# Point mutations in a 64-residue minibinder against a bacterial histidine phosphatase family protein

The target is a histidine phosphatase family protein from a Bacteroidales bacterium, and the sequence shown may be one domain of it.

Target sequence: MAYKELFVLRHAKSSWDEPDKDDIDRALTTRGINDAYSMANRLIKHLKEVDLIVTSHANRAMHTSTIFAGVIGYPFEKIKITSRIYEVSEIQLSTLVKELPEDLTRILIVGHNPTFTYYVNRYLLKSIDNIPTAGIVGMSFNTASWKDISRENLQSSFFEFPKKEQ

Starting binder sequence: MKKESIKKLEELMKKAKSPKELMTLALAFSILQGNKPGKEKEEIAKFYGPEVIEKAEKLAEELK

Folding the sequences together gives this model.
Amino acid sequence: MAYKELFVLRHAKSSWDEPDKDDIDRALTTRGINDAYSMANRLIKHLKEVDLIVTSHANRAMHTSTIFAGVIGYPFEKIKITSRIYEVSEIQLSTLVKELPEDLTRILIVGHNPTFTYYVNRYLLKSIDNIPTAGIVGMSFNTASWKDISRENLQSSFFEFPKKEQ
Amino acid sequence: MKKESIKKLEELMKKAKSPKELMTLALAFSILQGNKPGKEKEEIAKFYGPEVIEKAEKLAEELK
Repeated sequence: MAYKELFVLRHAKSSWDEPDKDDIDRALTTRGINDAYSMANRLIKHLKEVDLIVTSHANRAMHTSTIFAGVIGYPFEKIKITSRIYEVSEIQLSTLVKELPEDLTRILIVGHNPTFTYYVNRYLLKSIDNIPTAGIVGMSFNTASWKDISRENLQSSFFEFPKKEQ
Repeated sequence: MKKESIKKLEELMKKAKSPKELMTLALAFSILQGNKPGKEKEEIAKFYGPEVIEKAEKLAEELK
């Protein structure tokens, strides 16, 4: 049975405490680090067999990606880092996803709002307002090709994020 | 295999405060498990800094 699964993860909470730092270099907060570990552990059954992690090269995304990799048992050296997720449009992100390797089935991408929220809303049957930091949307598509993912072949989805009201 | 070294690295990884620090520890962990980065070295050096691989190899050797 042919399928593609895309997991869309917004980086964890980052700090504004150093105003002289460039945006790309902003670090995760302690809360952000804890949330990333908590979310990775909560979602390990979804993520433990991902074929590829692709991350924005911003410090906060690389740090979040590395935490997730460790918890889910993904080889750290195999995390793919790209500049094509940082400060990009929804259309540019869509192009990147359609170019993902066709022999890979389950892919985690790590990046930034607002683009990530706009992107998942192309597919979700019920739009979401916002992906919170360390929040993740999983989408399963009934298709054999990344080029053909669409709302019409969305098979299932989930949306998880750090919140105390659980 | 160094069970104490692996456990120590896992504890240090939880305390890491930057992606550079975390990747250094993570690569040392992988090396102790018998996994050396190959083609990935260039990408790691580009995004984390060239010193990360050298430091990870040194740390893994010390923990052997």

Every structure, contact and binding outcome below came from computer modelling; none was measured in a laboratory.

## 1. A26W

A26W is predicted to bind worse than the starting design, so the working design stayed as it was. A26 sits on the binder's helix 2, where its small methyl side chain rested against F76 in a helix of the target. With tryptophan there, the model no longer placed the binder confidently, so the new side chain's contacts can't be read. The likely reason is size: a large aromatic ring probably doesn't fit where a methyl group was already touching the target.

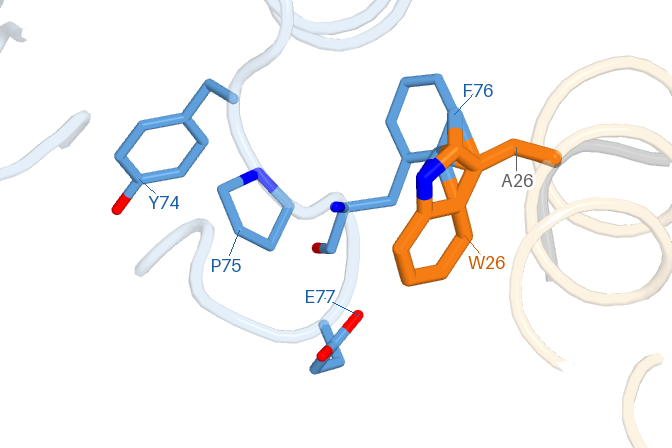
The A26W mutation near target residues Y74, P75, F76 and E77, with the old side chain in gray, the new one in orange and the target in blue. Only one of the repeated predictions is pictured each time, with dashes for its possible hydrogen bonds; the discussion ignores those that don't recur across predictions.

## 2. E40K

Predicted affinity is lower with E40K, and the mutation was not kept. E40, on the binder's helix 3, lay against the target's E77 and formed a salt bridge with the target's K78. K40 still touched E77, but the salt bridge was gone, and the binder's E43 also lost its contact with the target's I81. Charge probably explains much of this: lysine can't pair with K78, since both are positive. Its new proximity to the acidic E77 evidently didn't make up for that in the prediction.

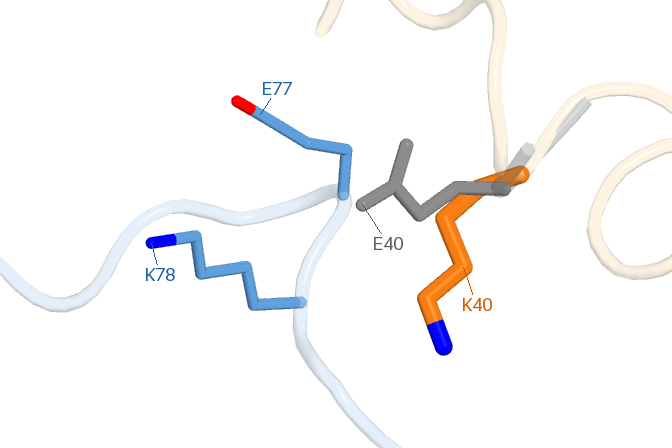
The E40K mutation beside target residues E77 and K78.

## 3. E43S

This mutation is predicted to be badly damaging, and the working design was unchanged. E43, one helical turn after E40, was busy: it touched K80 and I81 on a strand of the target, formed a salt bridge with K80, and its side chain hydrogen-bonded to the backbone of I81. The S43 variant had no reliable modelled placement, so no replacement contacts can be described. Serine is shorter and uncharged, so it can't form a salt bridge with K80, which may be why the predicted loss was so large.

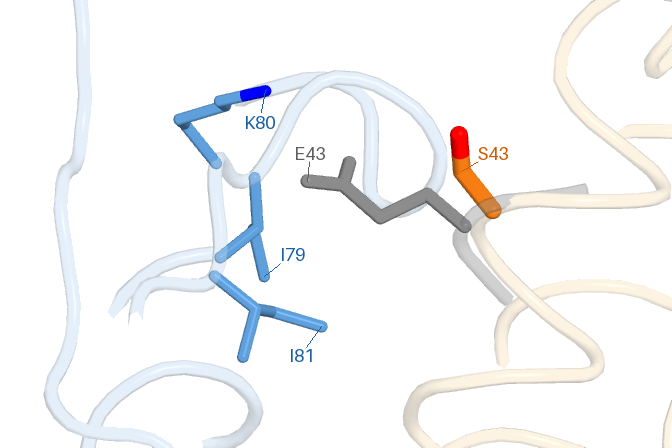
The E43S mutation near target residues I79, K80 and I81, with the variant laid onto the earlier design's pose.

## 4. M23F

M23F comes out behind in the prediction, and M23 stayed. In the working design, this helix 2 residue made only marginal contact with the target's T66 and F76. F23 was no better engaged, grazing F76 alone. The swap exchanged a flexible apolar side chain for a rigid aromatic one without any visible gain in contact. These small differences don't really account for the drop.

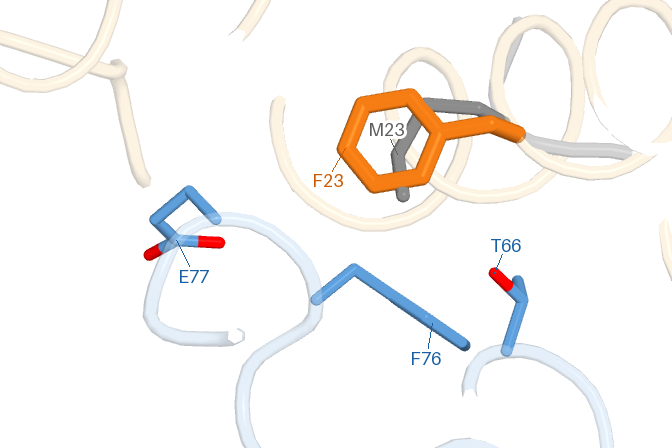
The M23F mutation near target residues T66, F76 and E77.

## 5. P19L

P19L is predicted to bind better than the starting design, and it was carried forward. P19, on helix 2, lay against N59, M62 and H63, all on a helix of the target. L19 touched the same three residues. Elsewhere, the binder's F47 gained a contact with M62, while E43 lost one with I81.

The contact list alone hardly explains the improvement. One plausible contribution is that leucine's larger, more flexible apolar side chain suits the neighborhood of M62 better than proline's compact ring.

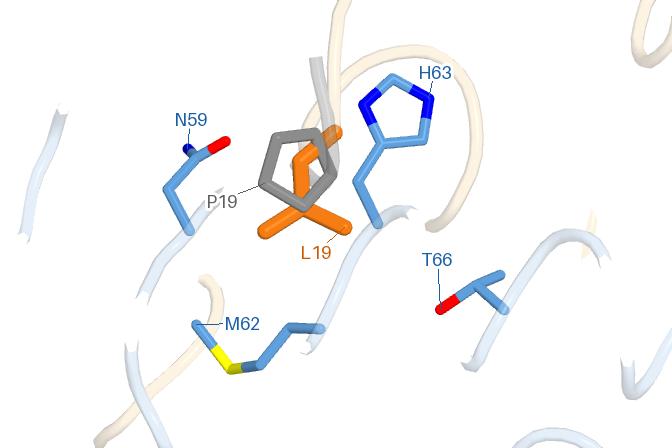
The P19L mutation near target residues N59, M62, H63 and T66.

## 6. Y48E

Tested on the working design, which now carried L19, Y48E is predicted to bind far worse and was dropped. Y48, on helix 3, contacted the target's M62 and I81 and hydrogen-bonded to T66. The model could not place the E48 variant with confidence, so its contacts are unknown. Glutamate puts a negative charge where the original side chain faced two apolar residues, M62 and I81, and the cost of burying that charge is a reasonable explanation.

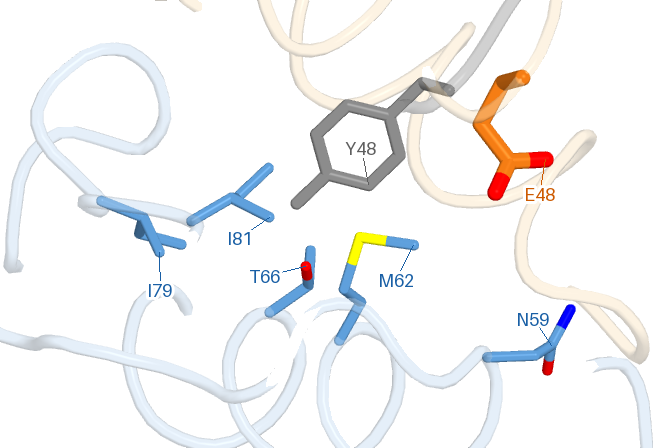
The Y48E mutation near target residues N59, M62, T66, I79 and I81.

## 7. M23E

M23E brought a large predicted loss, so methionine remained at this position. In the working design, M23 rested against the target's F76, a firmer contact than it had made before P19L. No trustworthy pose emerged for E23. As F76 is aromatic and apolar, a charged side chain is probably a poor partner for it. M23F had also fallen behind, though by less, so being apolar may be necessary here without being enough.

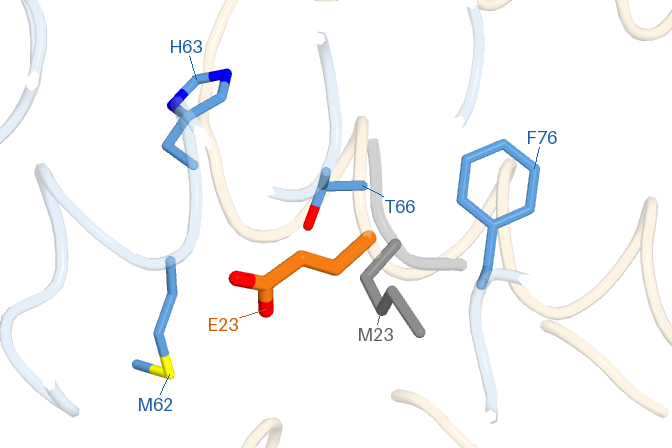
The M23E mutation near target residues M62, H63, T66 and F76, with the variant laid onto the earlier design's pose.

## 8. F47P

The F47P variant is predicted to bind far worse, and the working design held. F47, on helix 3, touched three target residues: H57 in a loop, M62 in a helix and I81 in a strand. The P47 variant had no dependable modelled position. Proline removes the aromatic ring, and it also tends to disrupt helices, so this result can't separate the loss of the side chain from possible damage to the binder's own fold.

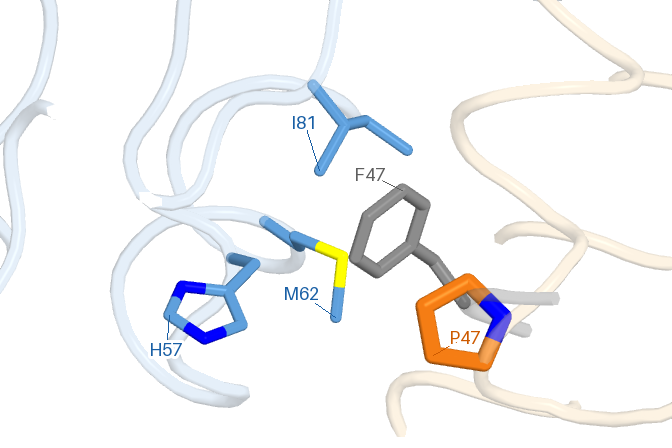
The F47P mutation near target residues H57, M62 and I81, with the variant laid onto the earlier design's pose.

## 9. F47A

Predicted affinity is much lower with F47A too, and F47 was kept. The phenylalanine's contacts with H57, M62 and I81 all disappeared, and A47 made no lasting contact with the target. The binder's E40 also lost its contact with K78.

Alanine is well tolerated in helices, so this variant speaks more directly to the side chain than F47P did. The simplest reading is that a methyl group is too small to replace the ring's apolar surface.

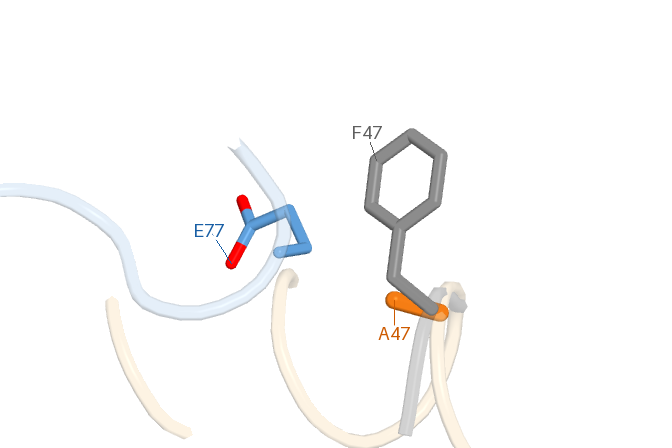
The F47A mutation near target residue E77, with the old binder laid onto the new pose.

## 10. E40L

E40L is predicted to bind worse, and the glutamate stayed. In the working design, E40 contacted E77 and K78 and formed a salt bridge with K78. L40 instead lay against F76 and E77. The surroundings shifted as well: the binder's N35 gained a hydrogen bond and a contact with E77, and E43 regained I81. Against that, E43 lost its salt bridge with K80, M23 lost F76, and I44 lost E77.

Leucine has no charge to offer K78, so the new apolar contact with F76 probably came at the price of a favorable charge pair.

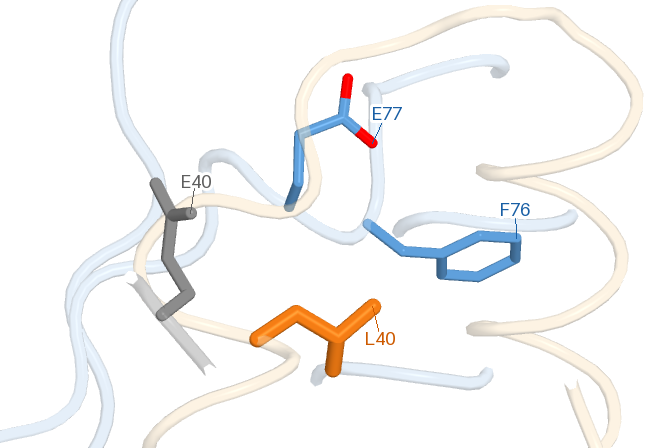
The E40L mutation near target residues F76 and E77, with the old binder laid onto the new pose.

## 11. M13R

M13R is predicted to be strongly damaging and was not adopted. M13, on the binder's helix 1, did two jobs: its side chain lay against F76, and its backbone hydrogen-bonded to the target's Y37. R13 kept neither, making only slight contact with Y37 and G70. The disturbance spread, with L19 losing N59 and E40 losing both its contact and its salt bridge with K78. Replacing an apolar side chain with a long, charged one probably cost the contact with F76 and unsettled the wider interface.

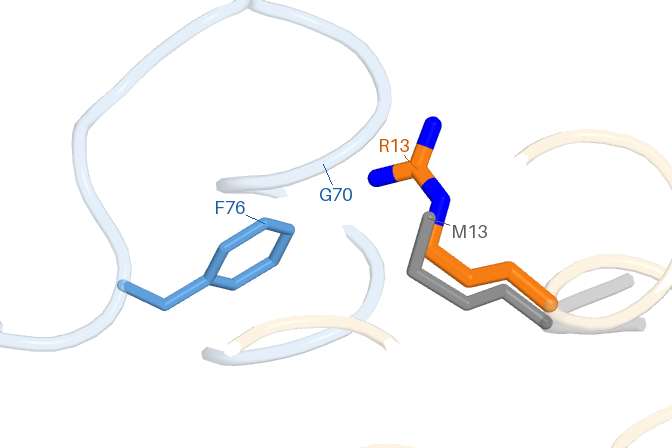
The M13R mutation near target residues G70 and F76.

## 12. A26Y

With A26Y, the prediction shows a large loss, and alanine was retained. The working design still had A26 resting against the target's F76. As with tryptophan at this position, the model gave no confident placement for the variant. Tyrosine is smaller than tryptophan and carries a hydroxyl group, yet it fared badly too. The two results together suggest that bulky aromatic side chains are poorly accommodated here.

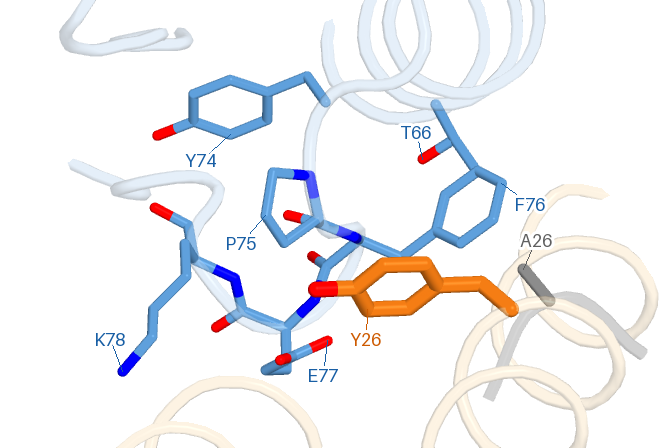
The A26Y mutation near target residues T66, Y74, P75, F76, E77 and K78, with the variant laid onto the earlier design's pose.

## 13. L22F

L22F is predicted to bind far worse, leaving the working design in place. L22, on helix 2, lay against the target's T66. F22 kept that contact and added one with F76, which might look like a gain. At the same time, however, the backbone hydrogen bond from the binder's M13 to Y37 was lost. Phenylalanine's extra bulk may have pushed the binder out of its preferred position, so that one new contact cost more than it brought.

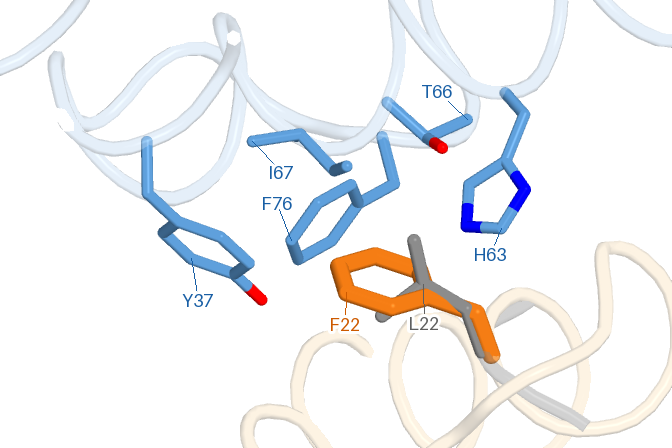
The L22F mutation near target residues Y37, H63, T66, I67 and F76.

## 14. E40V

E40V comes out behind in the prediction, and E40 was kept once more. V40 still touched E77 but lost both the contact and the salt bridge with K78. The binder's N35 picked up a contact with E77, while I44 lost one. Like leucine, valine can't pair with a lysine's charge. All three replacements tried here, one positive and two apolar, gave up the K78 salt bridge, and all three lowered the predicted affinity.

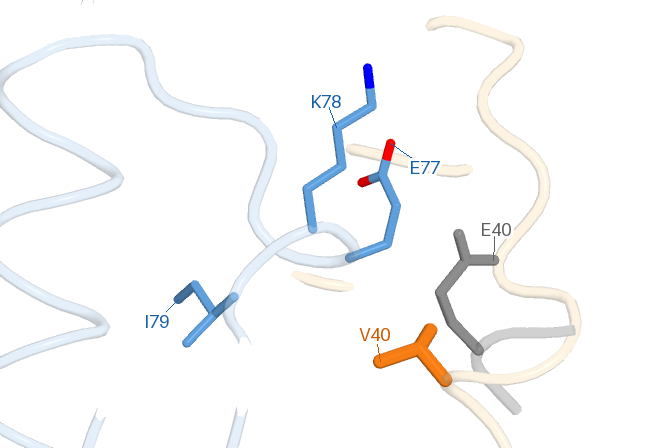
The E40V mutation near target residues E77, K78 and I79.

## 15. Y48I

Y48I is predicted to bind far better than the working design and was carried forward alongside P19L. Y48 had contacted M62 and I81 and hydrogen-bonded to T66. I48 kept only the M62 contact. Around it, M23 moved from F76 to T66, P37 gained E77, E43 regained its contact with K80, and I44 lost E77.

The mutation thus gave up a hydrogen bond and still gained. A compact, wholly apolar side chain may suit the surface by M62 better than tyrosine, with its polar hydroxyl, which would also fit the poor showing of glutamate. The size of the gain goes beyond what the contacts explain.

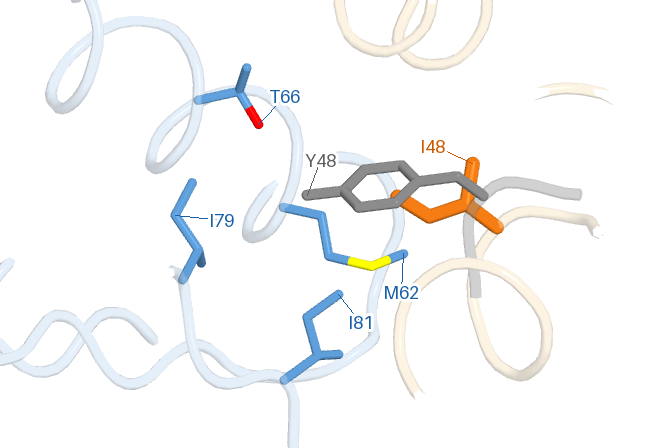
The Y48I mutation near target residues M62, T66, I79 and I81.

## 16. L22T

Made on the design carrying L19 and I48, L22T is predicted to bind far worse and was rejected. T22 kept the contact with T66 and added a contact and a hydrogen bond with H63. Meanwhile, the binder's M13 lost its contact with F76. Threonine is smaller and more polar than leucine, and the lost apolar surface probably outweighed the new hydrogen bond.

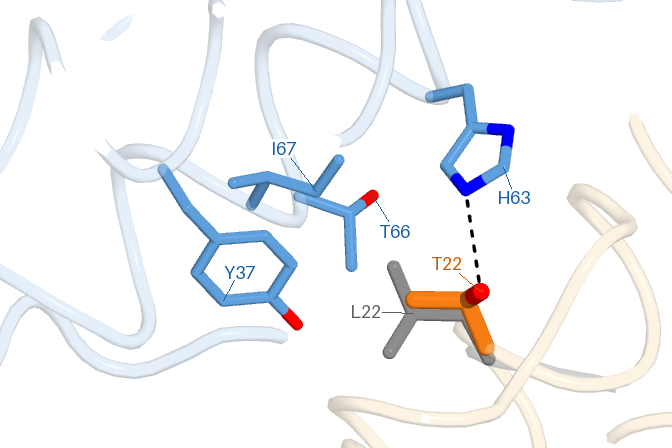
The L22T mutation near target residues Y37, H63, T66 and I67.

## The resulting design

The best design overall combined P19L + Y48I, and it is predicted to bind far better than the starting design, with a confidently modelled interface.

Final binder sequence: MKKESIKKLEELMKKAKSLKELMTLALAFSILQGNKPGKEKEEIAKFIGPEVIEKAEKLAEELK

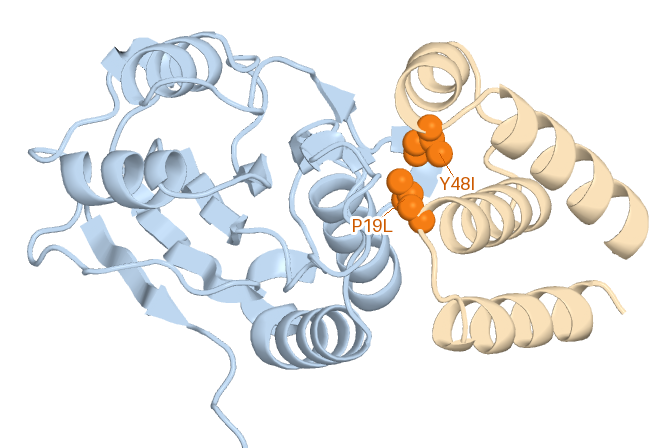
The whole final complex, with the target in pale blue, the binder in pale orange and the side chains that differ from the start as orange spheres.

## What this target wants from a binder

The predictions favor an apolar core flanked by acidic side chains. Near the target's M62, they favor leucine at binder position 19, phenylalanine at 47 and isoleucine at 48. Removing the ring at 47 was very costly, though no other large side chain was tried there. At 48, an apolar residue did better than one that could hydrogen-bond, and a charged one did much worse. Y48I was only tested with L19 present, so its benefit without L19 is unknown.

Around T66 and F76, the fit looks tighter. Position 22 favors leucine over both a larger aromatic and a smaller polar residue. Position 23 favors methionine, position 13 did poorly with arginine, and position 26 favors alanine over large aromatics.

By the target's K78 and K80, the predictions favor glutamate at 40 and 43, where each can form a salt bridge. The things to avoid are charge against the apolar patch, bulk at position 26, and trading away an acidic partner for a lysine. A new contact or hydrogen bond is also weak evidence by itself: L22F and L22T each gained one and still fell far behind.